The target, 1,4-dihydroxy-2-naphthoyl-CoA hydrolase from Pseudomonadota: MTQKAYETPIDIRYRDTDSMGHVSSPIYYDYMQSAYLEYMHDLLKLPKSEKLPHIMVKTSCDYVSQALYGDHLVVLSRVTKFGGKSFEMQHEMRLGDADGRVVANAASTHVMFDYEKQATYPVPDEFKTAVAALQEPVAMHEPA

The starting design, a 63-residue minibinder: MPRRFRVEIEMLLPNGDYYIVTFTGEEDLSIEEVIEFVREIFPGYDYEYEKYDDRYVVYLKRR

Structure prediction before any mutation:
């Protein structure tokens, strides 16, 4: 792994699991959203009470293996691509730590959105610079 | 051995009124599993679905 990921620890609660002790599949969507929120509130220096200026318009999740109550998860998130008004993220969900077994691989696509103007806007250069600083001291991987 | 499958969720309009959810698996997913997932994530939506050989496609409309 040449790029540094933002790490979000997840405490698996008993209510996250089904009667067999496995984290139910929809809950992983909540873990991805939590990781996105933690990343972006840290990146933008916004309090958690403030709405992020993005709309999540697409997600995907590949369910690879299961996690149990009592396990610890970490979500490893990074911005992987900038469009004109959008960006994409990858979220790896692993047991224990960054080297643990993969439980799920997720991706999300977000569009920059100004809620006061009710309009999309271009990804600011300041946003791209902040992402680069957070994810790696070396250059970010930016597909066109 | 854990089942591998993929779920894709796409918002069709930027207001959240309509979604498409696609379930693709290496093993057969049951319609009951698909609907349980959709009901958990999308309470308050009506749904219709289509089954193809390799996937389910669920169309969601906010009530």
């Amino acid at each position: 792994m040449t790029q540094k990921a933002y790490e979000t620890p997840i405490d698996i609660r008993y209510r996250d699991t089904d009667s067999m002790g496995h984290v139910s599949s929809p809950i992983y969507y909540d873990y991805m959203q939590s990781a996105y929120l933690e990343y972006m509130h840290d990146l933008l220096k916004l309090p958690k009470s403030e709405k992020l200026p993005h709309i999540m318009v697409k997600t995907s999740c590949d369910y690879v293996s299961q996690a149990l109550y009592g396990d610890h998860l970490v979500v490893l998130s990074r911005v992987t691509k900038f469009g004109g008004k959008s960006f994409e993220m990858q979220h790896e969900m692993r047991l224990g730590d960054a080297d643990g077994r993969v439980v799920a691989n997720a991706a999300s696509t977000h569009v920059m959105f100004d809620y006061e103007k009710q309009a999309t806007y271009p990804v600011p250069d300041e946003f791209k610079t902040a992402v680069a600083a957070l994810q790696e001291p070396v250059a970010m991987h930016e597909p066109a | 051995m854990p089942r591998r499958f993929r779920v894709e969720i796409e918002m069709l309009l930027p207001n959240g009124d309509y979604y498409i959810v696609t379930f693709t698996g290496e093993e057969d997913l049951s319609i009951e599993e698909v609907i349980e997932f959709v009901r958990e994530i999308f309470p308050g939506y009506d749904y219709e679905y289509e089954k193809y050989d390799d996937r389910y496609v669920v169309y969601l409309k906010r009530r």

The site combined a target strand, running from Ile55 to Tyr63 and continuing into a loop, with a helical patch from Ser25 to Asp30. The binder's first strand paired with that strand, with backbone hydrogen bonds from Phe5, Val7, Ile9 and Met11 to target Tyr63, Cys61, Thr59 and Val57, respectively. The binder's first helix rested on the helical patch.

All structures and binding outcomes here were computed, and none was measured. Each variant was compared with the parent sequence, meaning the best design up to that point, and its mutations were carried forward only if it improved on that parent.

R4F+E8F placed aromatic rings at two charged binder positions. Arg4, in the opening loop, had leaned on target Val64, while Glu8, in the first strand, had only grazed target Thr59 and Ser60. The variant was predicted to be a far worse binder. It had no reliable bound arrangement, so there were no new contacts to show which mutation did the damage.

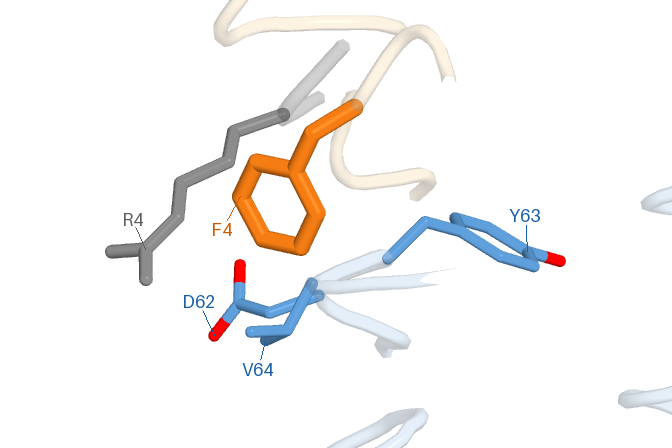
R4F overlaid on the parent's pose near target Asp62, Tyr63 and Val64, with the old side chain gray, the new one orange and target residues blue. These views use one predicted model apiece and draw its polar contacts as dashes; the text counts only contacts that most of the models share.

V7L+F37M altered both the binder's strand and its helix. Val7 had sat against target Tyr63, and Phe37 had covered target Ser25 and Pro26. The pair was computed to reduce affinity sharply, and the binder could not be placed with confidence. Both replacements were hydrophobic, which suggested that shape mattered as well as hydrophobicity at one or both positions.

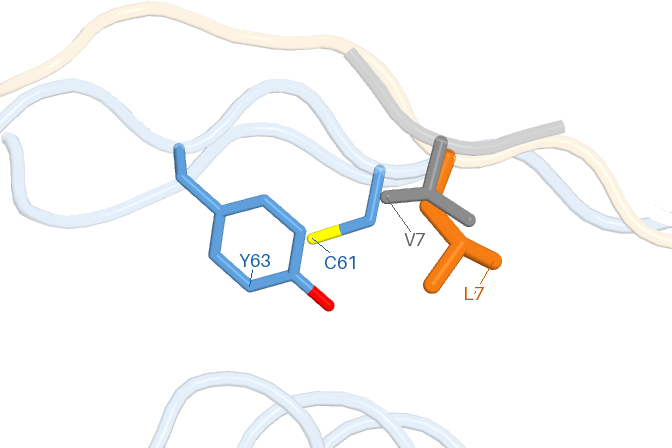
V7L beside target Cys61 and Tyr63.

E10L replaced a glutamate in the binder's first strand that had lightly brushed target Val57. The mutation weakened the predicted interaction. Leu10 lay against target Lys58, so one possible reason was that a negative charge had suited the neighborhood of that lysine better than a hydrocarbon did.

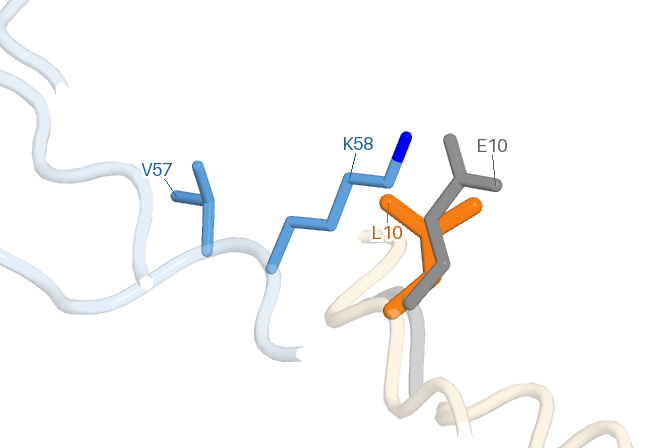
E10L with target Val57 and Lys58.

F5N+R6H changed adjacent residues in the same strand. Phe5 had pressed against target Tyr63, while Arg6 had formed a hydrogen bond to target Ser60 and a salt bridge with target Asp62. With both mutations in place, the binder was expected to underperform the parent sequence.

Asn5 kept the backbone bond to Tyr63 but lost the packing, and binder Arg4 came away from target Val64. His6 hydrogen-bonded to Asp62, without the salt bridge or the bond to Ser60. Backbone pairing apparently needed support from the side chains, although the two mutations could not be weighed separately.

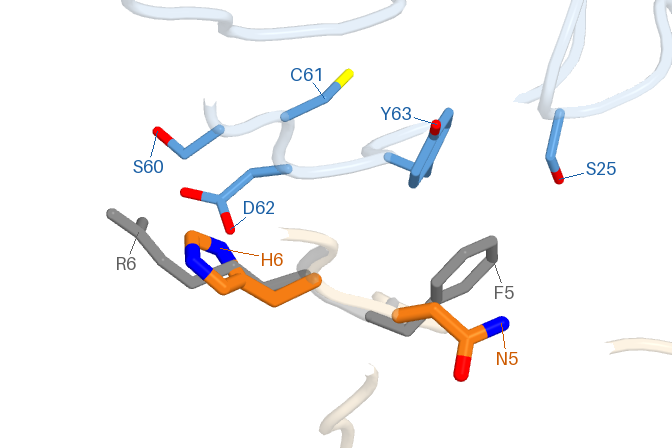
F5N+R6H among target Ser25, Ser60, Cys61, Asp62 and Tyr63.

F5L+F37L exchanged two binder rings for leucines. Phe5 had met target Tyr63, and Phe37 had met target Ser25 and Pro26. In predicted binding, the variant ranked far below the parent sequence. No convincing complex emerged. Leucine lacks the broad, flat face of phenylalanine, and at least one of these positions may have depended on that surface.

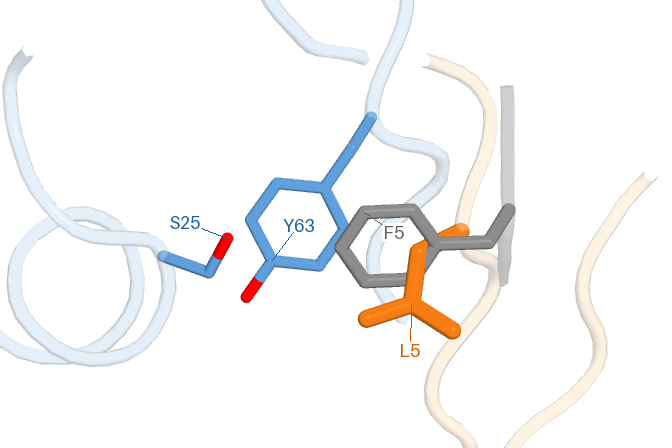
F5L overlaid on the parent's pose, with target Ser25 and Tyr63.

R6E reversed the charge of the binder strand residue that had engaged target Ser60 and Asp62. The computed effect on binding was strongly unfavorable. Although the variant's placement was too uncertain to inspect, the cost belonged to this mutation alone. Glutamate probably replaced attraction to Asp62 with repulsion, consistent with the smaller loss in the variant carrying a largely neutral histidine here.

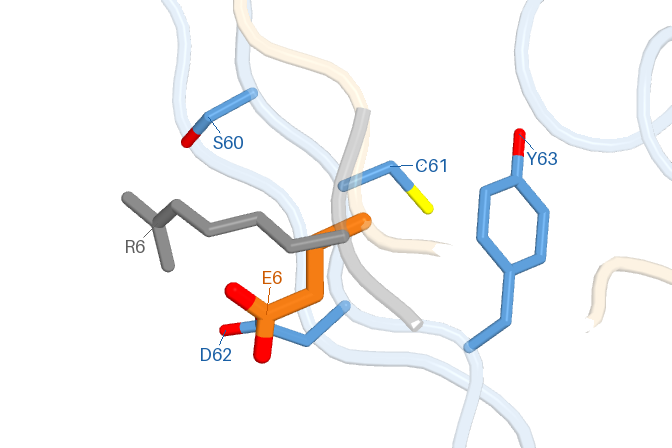
R6E overlaid on the parent's pose, along target Ser60 to Tyr63.

F5I+I9Y removed a ring from one binder strand position and added one at another. Phe5 had contacted target Tyr63, and Ile9 had nestled against target Tyr29. The result was predicted to be a much poorer binder, and it lacked a dependable pose. Lost aromatic packing at position 5, crowding at position 9, or both could have been responsible.

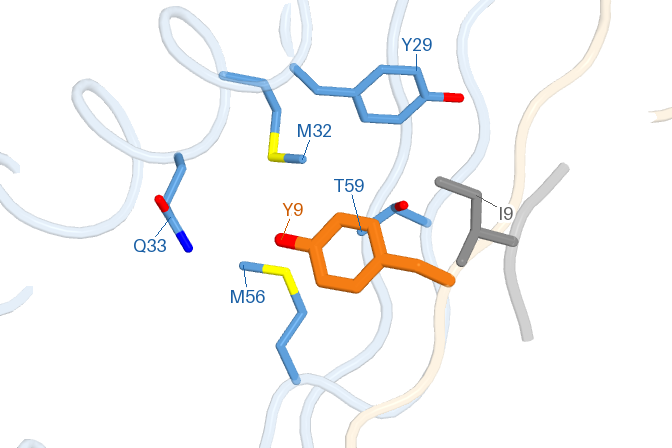
I9Y among target Tyr29, Met32, Gln33, Met56 and Thr59.

P2T+R4Q put two neutral polar residues into the binder's opening loop, where Pro2 had rested on target Ser65 and Arg4 on target Val64. Predicted affinity was about unchanged, so neither mutation was kept. Thr2 and Gln4 touched the same partners as before, suggesting that these contacts needed neither proline's rigidity nor arginine's charge.

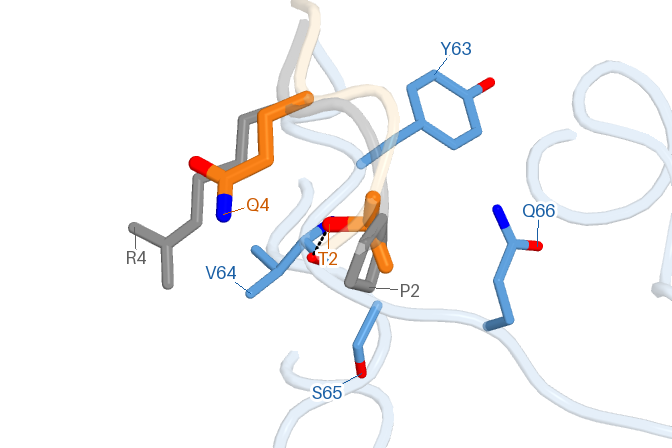
P2T+R4Q alongside target Tyr63, Val64, Ser65 and Gln66.

E8T+I9D shifted a negative charge one step along the binder's strand. Glu8 had skimmed target Thr59 and Ser60, while Ile9 had touched target Tyr29 and paired with the Thr59 backbone. Together, the mutations weakened the modelled interaction.

The binder adopted a different pose, in which Asp9 formed a salt bridge with target Lys58 and Thr8 had no consistent partner. The new bridge apparently did not repay the lost packing and backbone bond. An attractive new contact has to be read alongside whatever disappeared with it.

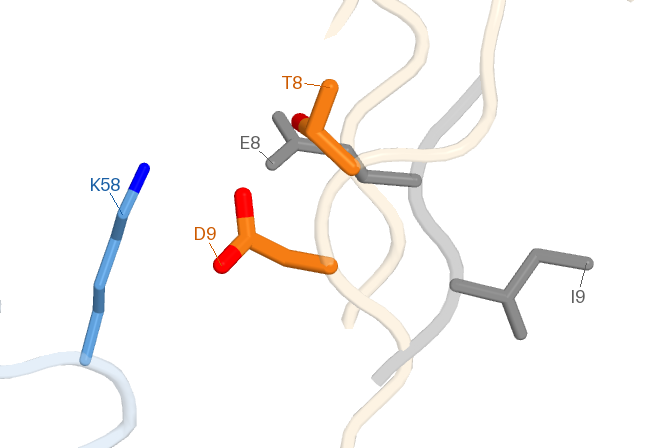
E8T+I9D near target Lys58, with the parent overlaid on the variant's pose.

F37Y added a hydroxyl to the binder helix ring that had lain over target Ser25 and Pro26. With it in place, the binder was predicted to outbind the parent sequence, and F37Y was carried forward.

Tyr37 retained both contacts and also reached target Tyr63, packing against it and forming a hydrogen bond. The likely advantage was that tyrosine preserved the ring's fit while supplying a polar group where a partner was available.

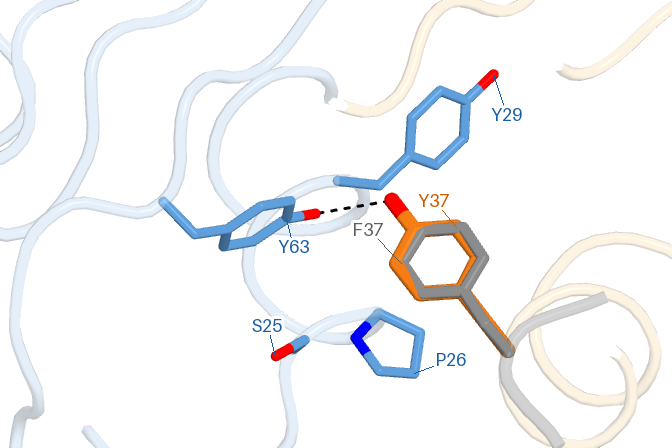
F37Y with target Ser25, Pro26, Tyr29 and Tyr63.

P14L+E40H changed the loop after the binder's first strand and a position in its helix. Pro14 had made only glancing contact with target Ile55, and Glu40 had leaned on target Pro26. The variant ranked above the parent sequence in computed binding, and both mutations joined F37Y.

His40 stayed against Pro26 and added packing and a hydrogen bond with target Asp30. Leu14 only brushed target Ile55, Val57 and Thr120, and binder Arg4 lost its contact with target Val64. Replacing an acid near Asp30 with a hydrogen-bond donor was a plausible source of the gain, but neither mutation was tested alone.

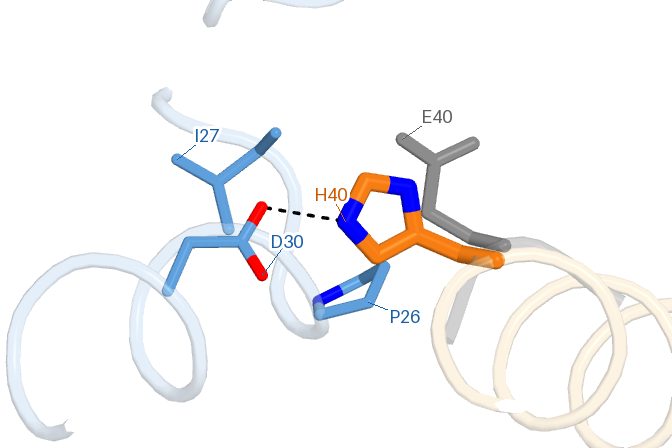
E40H beside target Pro26, Ile27 and Asp30.

E8W+L14M put tryptophan in the binder's strand and methionine in the following loop. Glu8 had grazed target Thr59 and Ser60, and Leu14 had skimmed target Ile55, Val57 and Thr120. The predicted effect on binding was strongly unfavorable, and no trustworthy pose remained. Both variants with an aromatic residue at position 8 had now fared very poorly, hinting that bulk was unwelcome there, although each carried a second mutation.

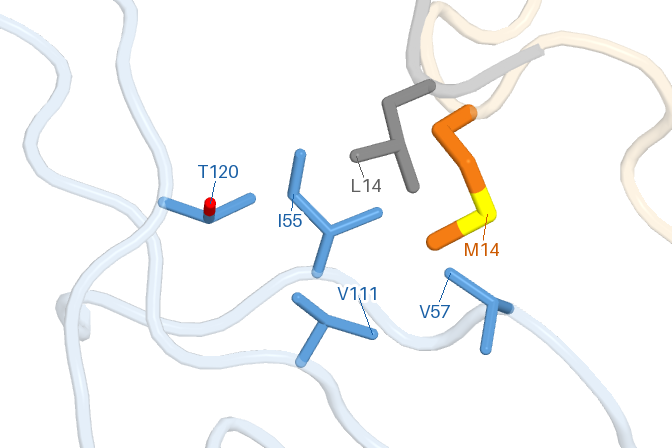
L14M overlaid on the parent's pose, among target Ile55, Val57, Val111 and Thr120.

F5Y added a hydroxyl to a binder strand ring that, in this parent, had touched target Ser25 as well as Tyr63. It was computed to be a roughly neutral change and was not retained. Tyr5 kept the packing and backbone bond with Tyr63 and hydrogen-bonded to Ser25. The ring was probably what mattered, and the new bond may only have offset the cost of taking the hydroxyl out of water.

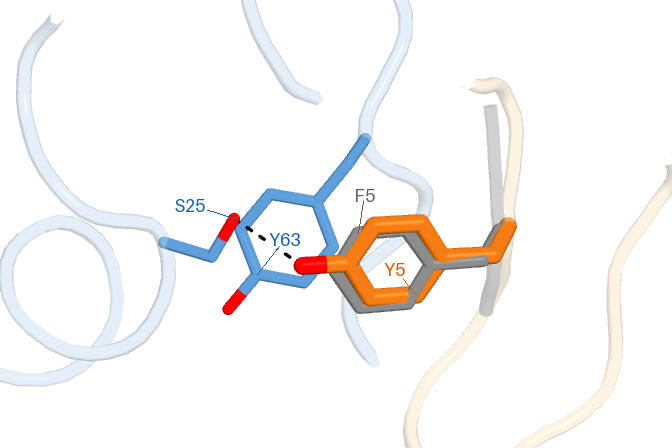
F5Y with target Ser25 and Tyr63.

M1S+E48R changed the binder's first residue and a position in its third strand, neither of which had a persistent contact with the target. The pair enhanced predicted affinity and became part of the parent sequence.

Ser1 and Arg48 had no lasting target partners either. Elsewhere, binder Arg4 regained its contact with target Val64, and binder Leu14 settled against target Ile55. An indirect effect on the fold or overall charge was possible, but the contacts did not explain how either mutation might have helped.

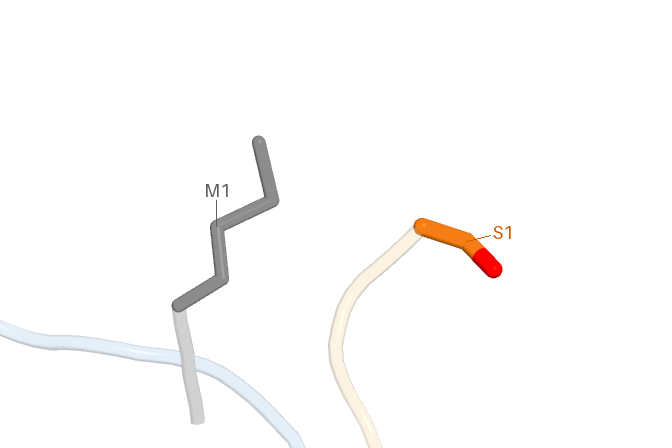
M1S with the parent overlaid on the variant's pose and no target residue near enough to draw.

I9R put a long, charged side chain where binder Ile9 had packed against target Tyr29 and paired with the backbone of target Thr59. The mutation weakened the computed interaction. Arg9 kept both contacts, but binder Tyr37 lost its packing with target Tyr63, as did binder His40 with target Asp30. The larger residue may have disturbed the seating of the binder's helix, so that the cost appeared at other positions.

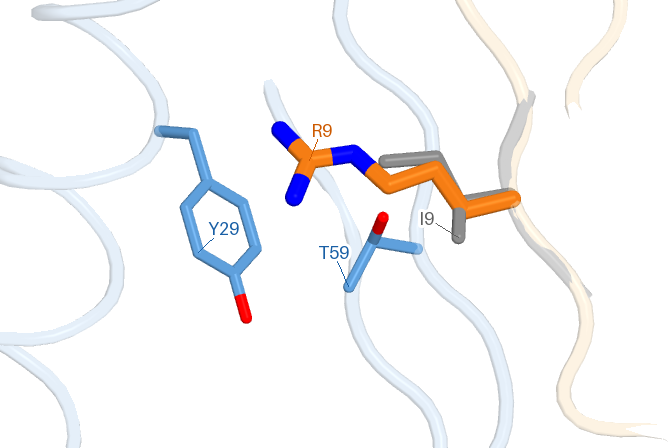
I9R next to target Tyr29 and Thr59.

I41V trimmed one carbon from a binder helix residue that had rested on target Tyr29. With valine in place, the binder was expected to roughly match the parent sequence, and isoleucine stayed. Val41 still reached Tyr29, so the extra carbon seemed to contribute little.

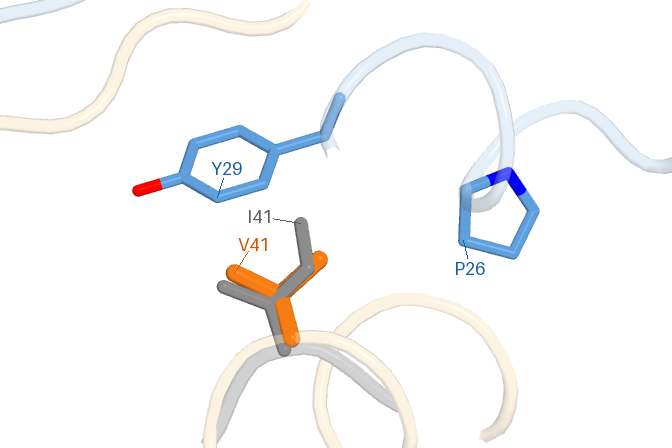
I41V near target Pro26 and Tyr29.

The best design overall carried M1S+P14L+F37Y+E40H+E48R. Its predicted binding was far better than that of the starting design, and its interface was modelled with confidence.

Its sequence: SPRRFRVEIEMLLLNGDYYIVTFTGEEDLSIEEVIEYVRHIFPGYDYRYEKYDDRYVVYLKRR

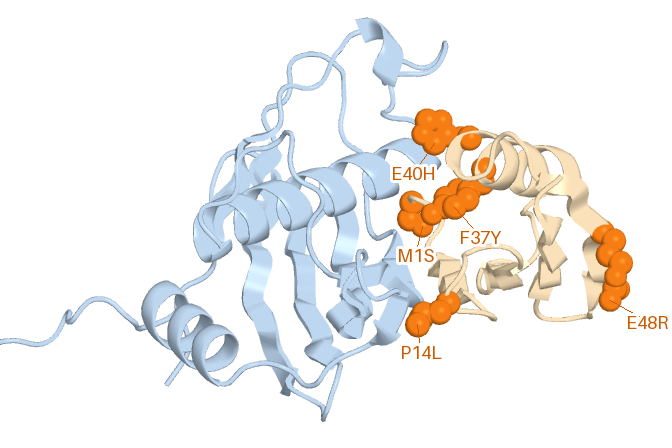
The final complex, with the target pale blue, the binder pale orange and the side chains that differ from the start shown as orange spheres.

Against this target, the predictions favored a binder strand paired with the target's strand through positions 5, 7, 9 and 11, with side chains reinforcing the backbone bonds. Position 5 appeared to need an aromatic ring against target Tyr63, and phenylalanine and tyrosine served about equally. Arginine was preferred at position 6, opposite target Asp62, and isoleucine at position 9, against target Tyr29. Binder Val7 and Met11 completed the hydrophobic row, though neither was changed alone, and glutamate did better than leucine at position 10.

On the binder's helix, the predictions favored tyrosine at position 37, linking target Ser25 and Pro26 to Tyr63, and accepted either isoleucine or valine at position 41. Histidine at position 40, bonded to target Asp30, was favored jointly with leucine at loop position 14, which ended up against target Ile55 and Phe113. Binder Ser1 and Arg48 were likewise supported only as a pair, while positions 2 and 4 tolerated neutral polar residues.

The clearest thing to avoid was a negative charge at binder position 6. The predictions also argued against charged or bulky residues at position 9 and, on the weaker evidence of paired mutations, against losing the rings at positions 5 and 37 or adding one at position 8.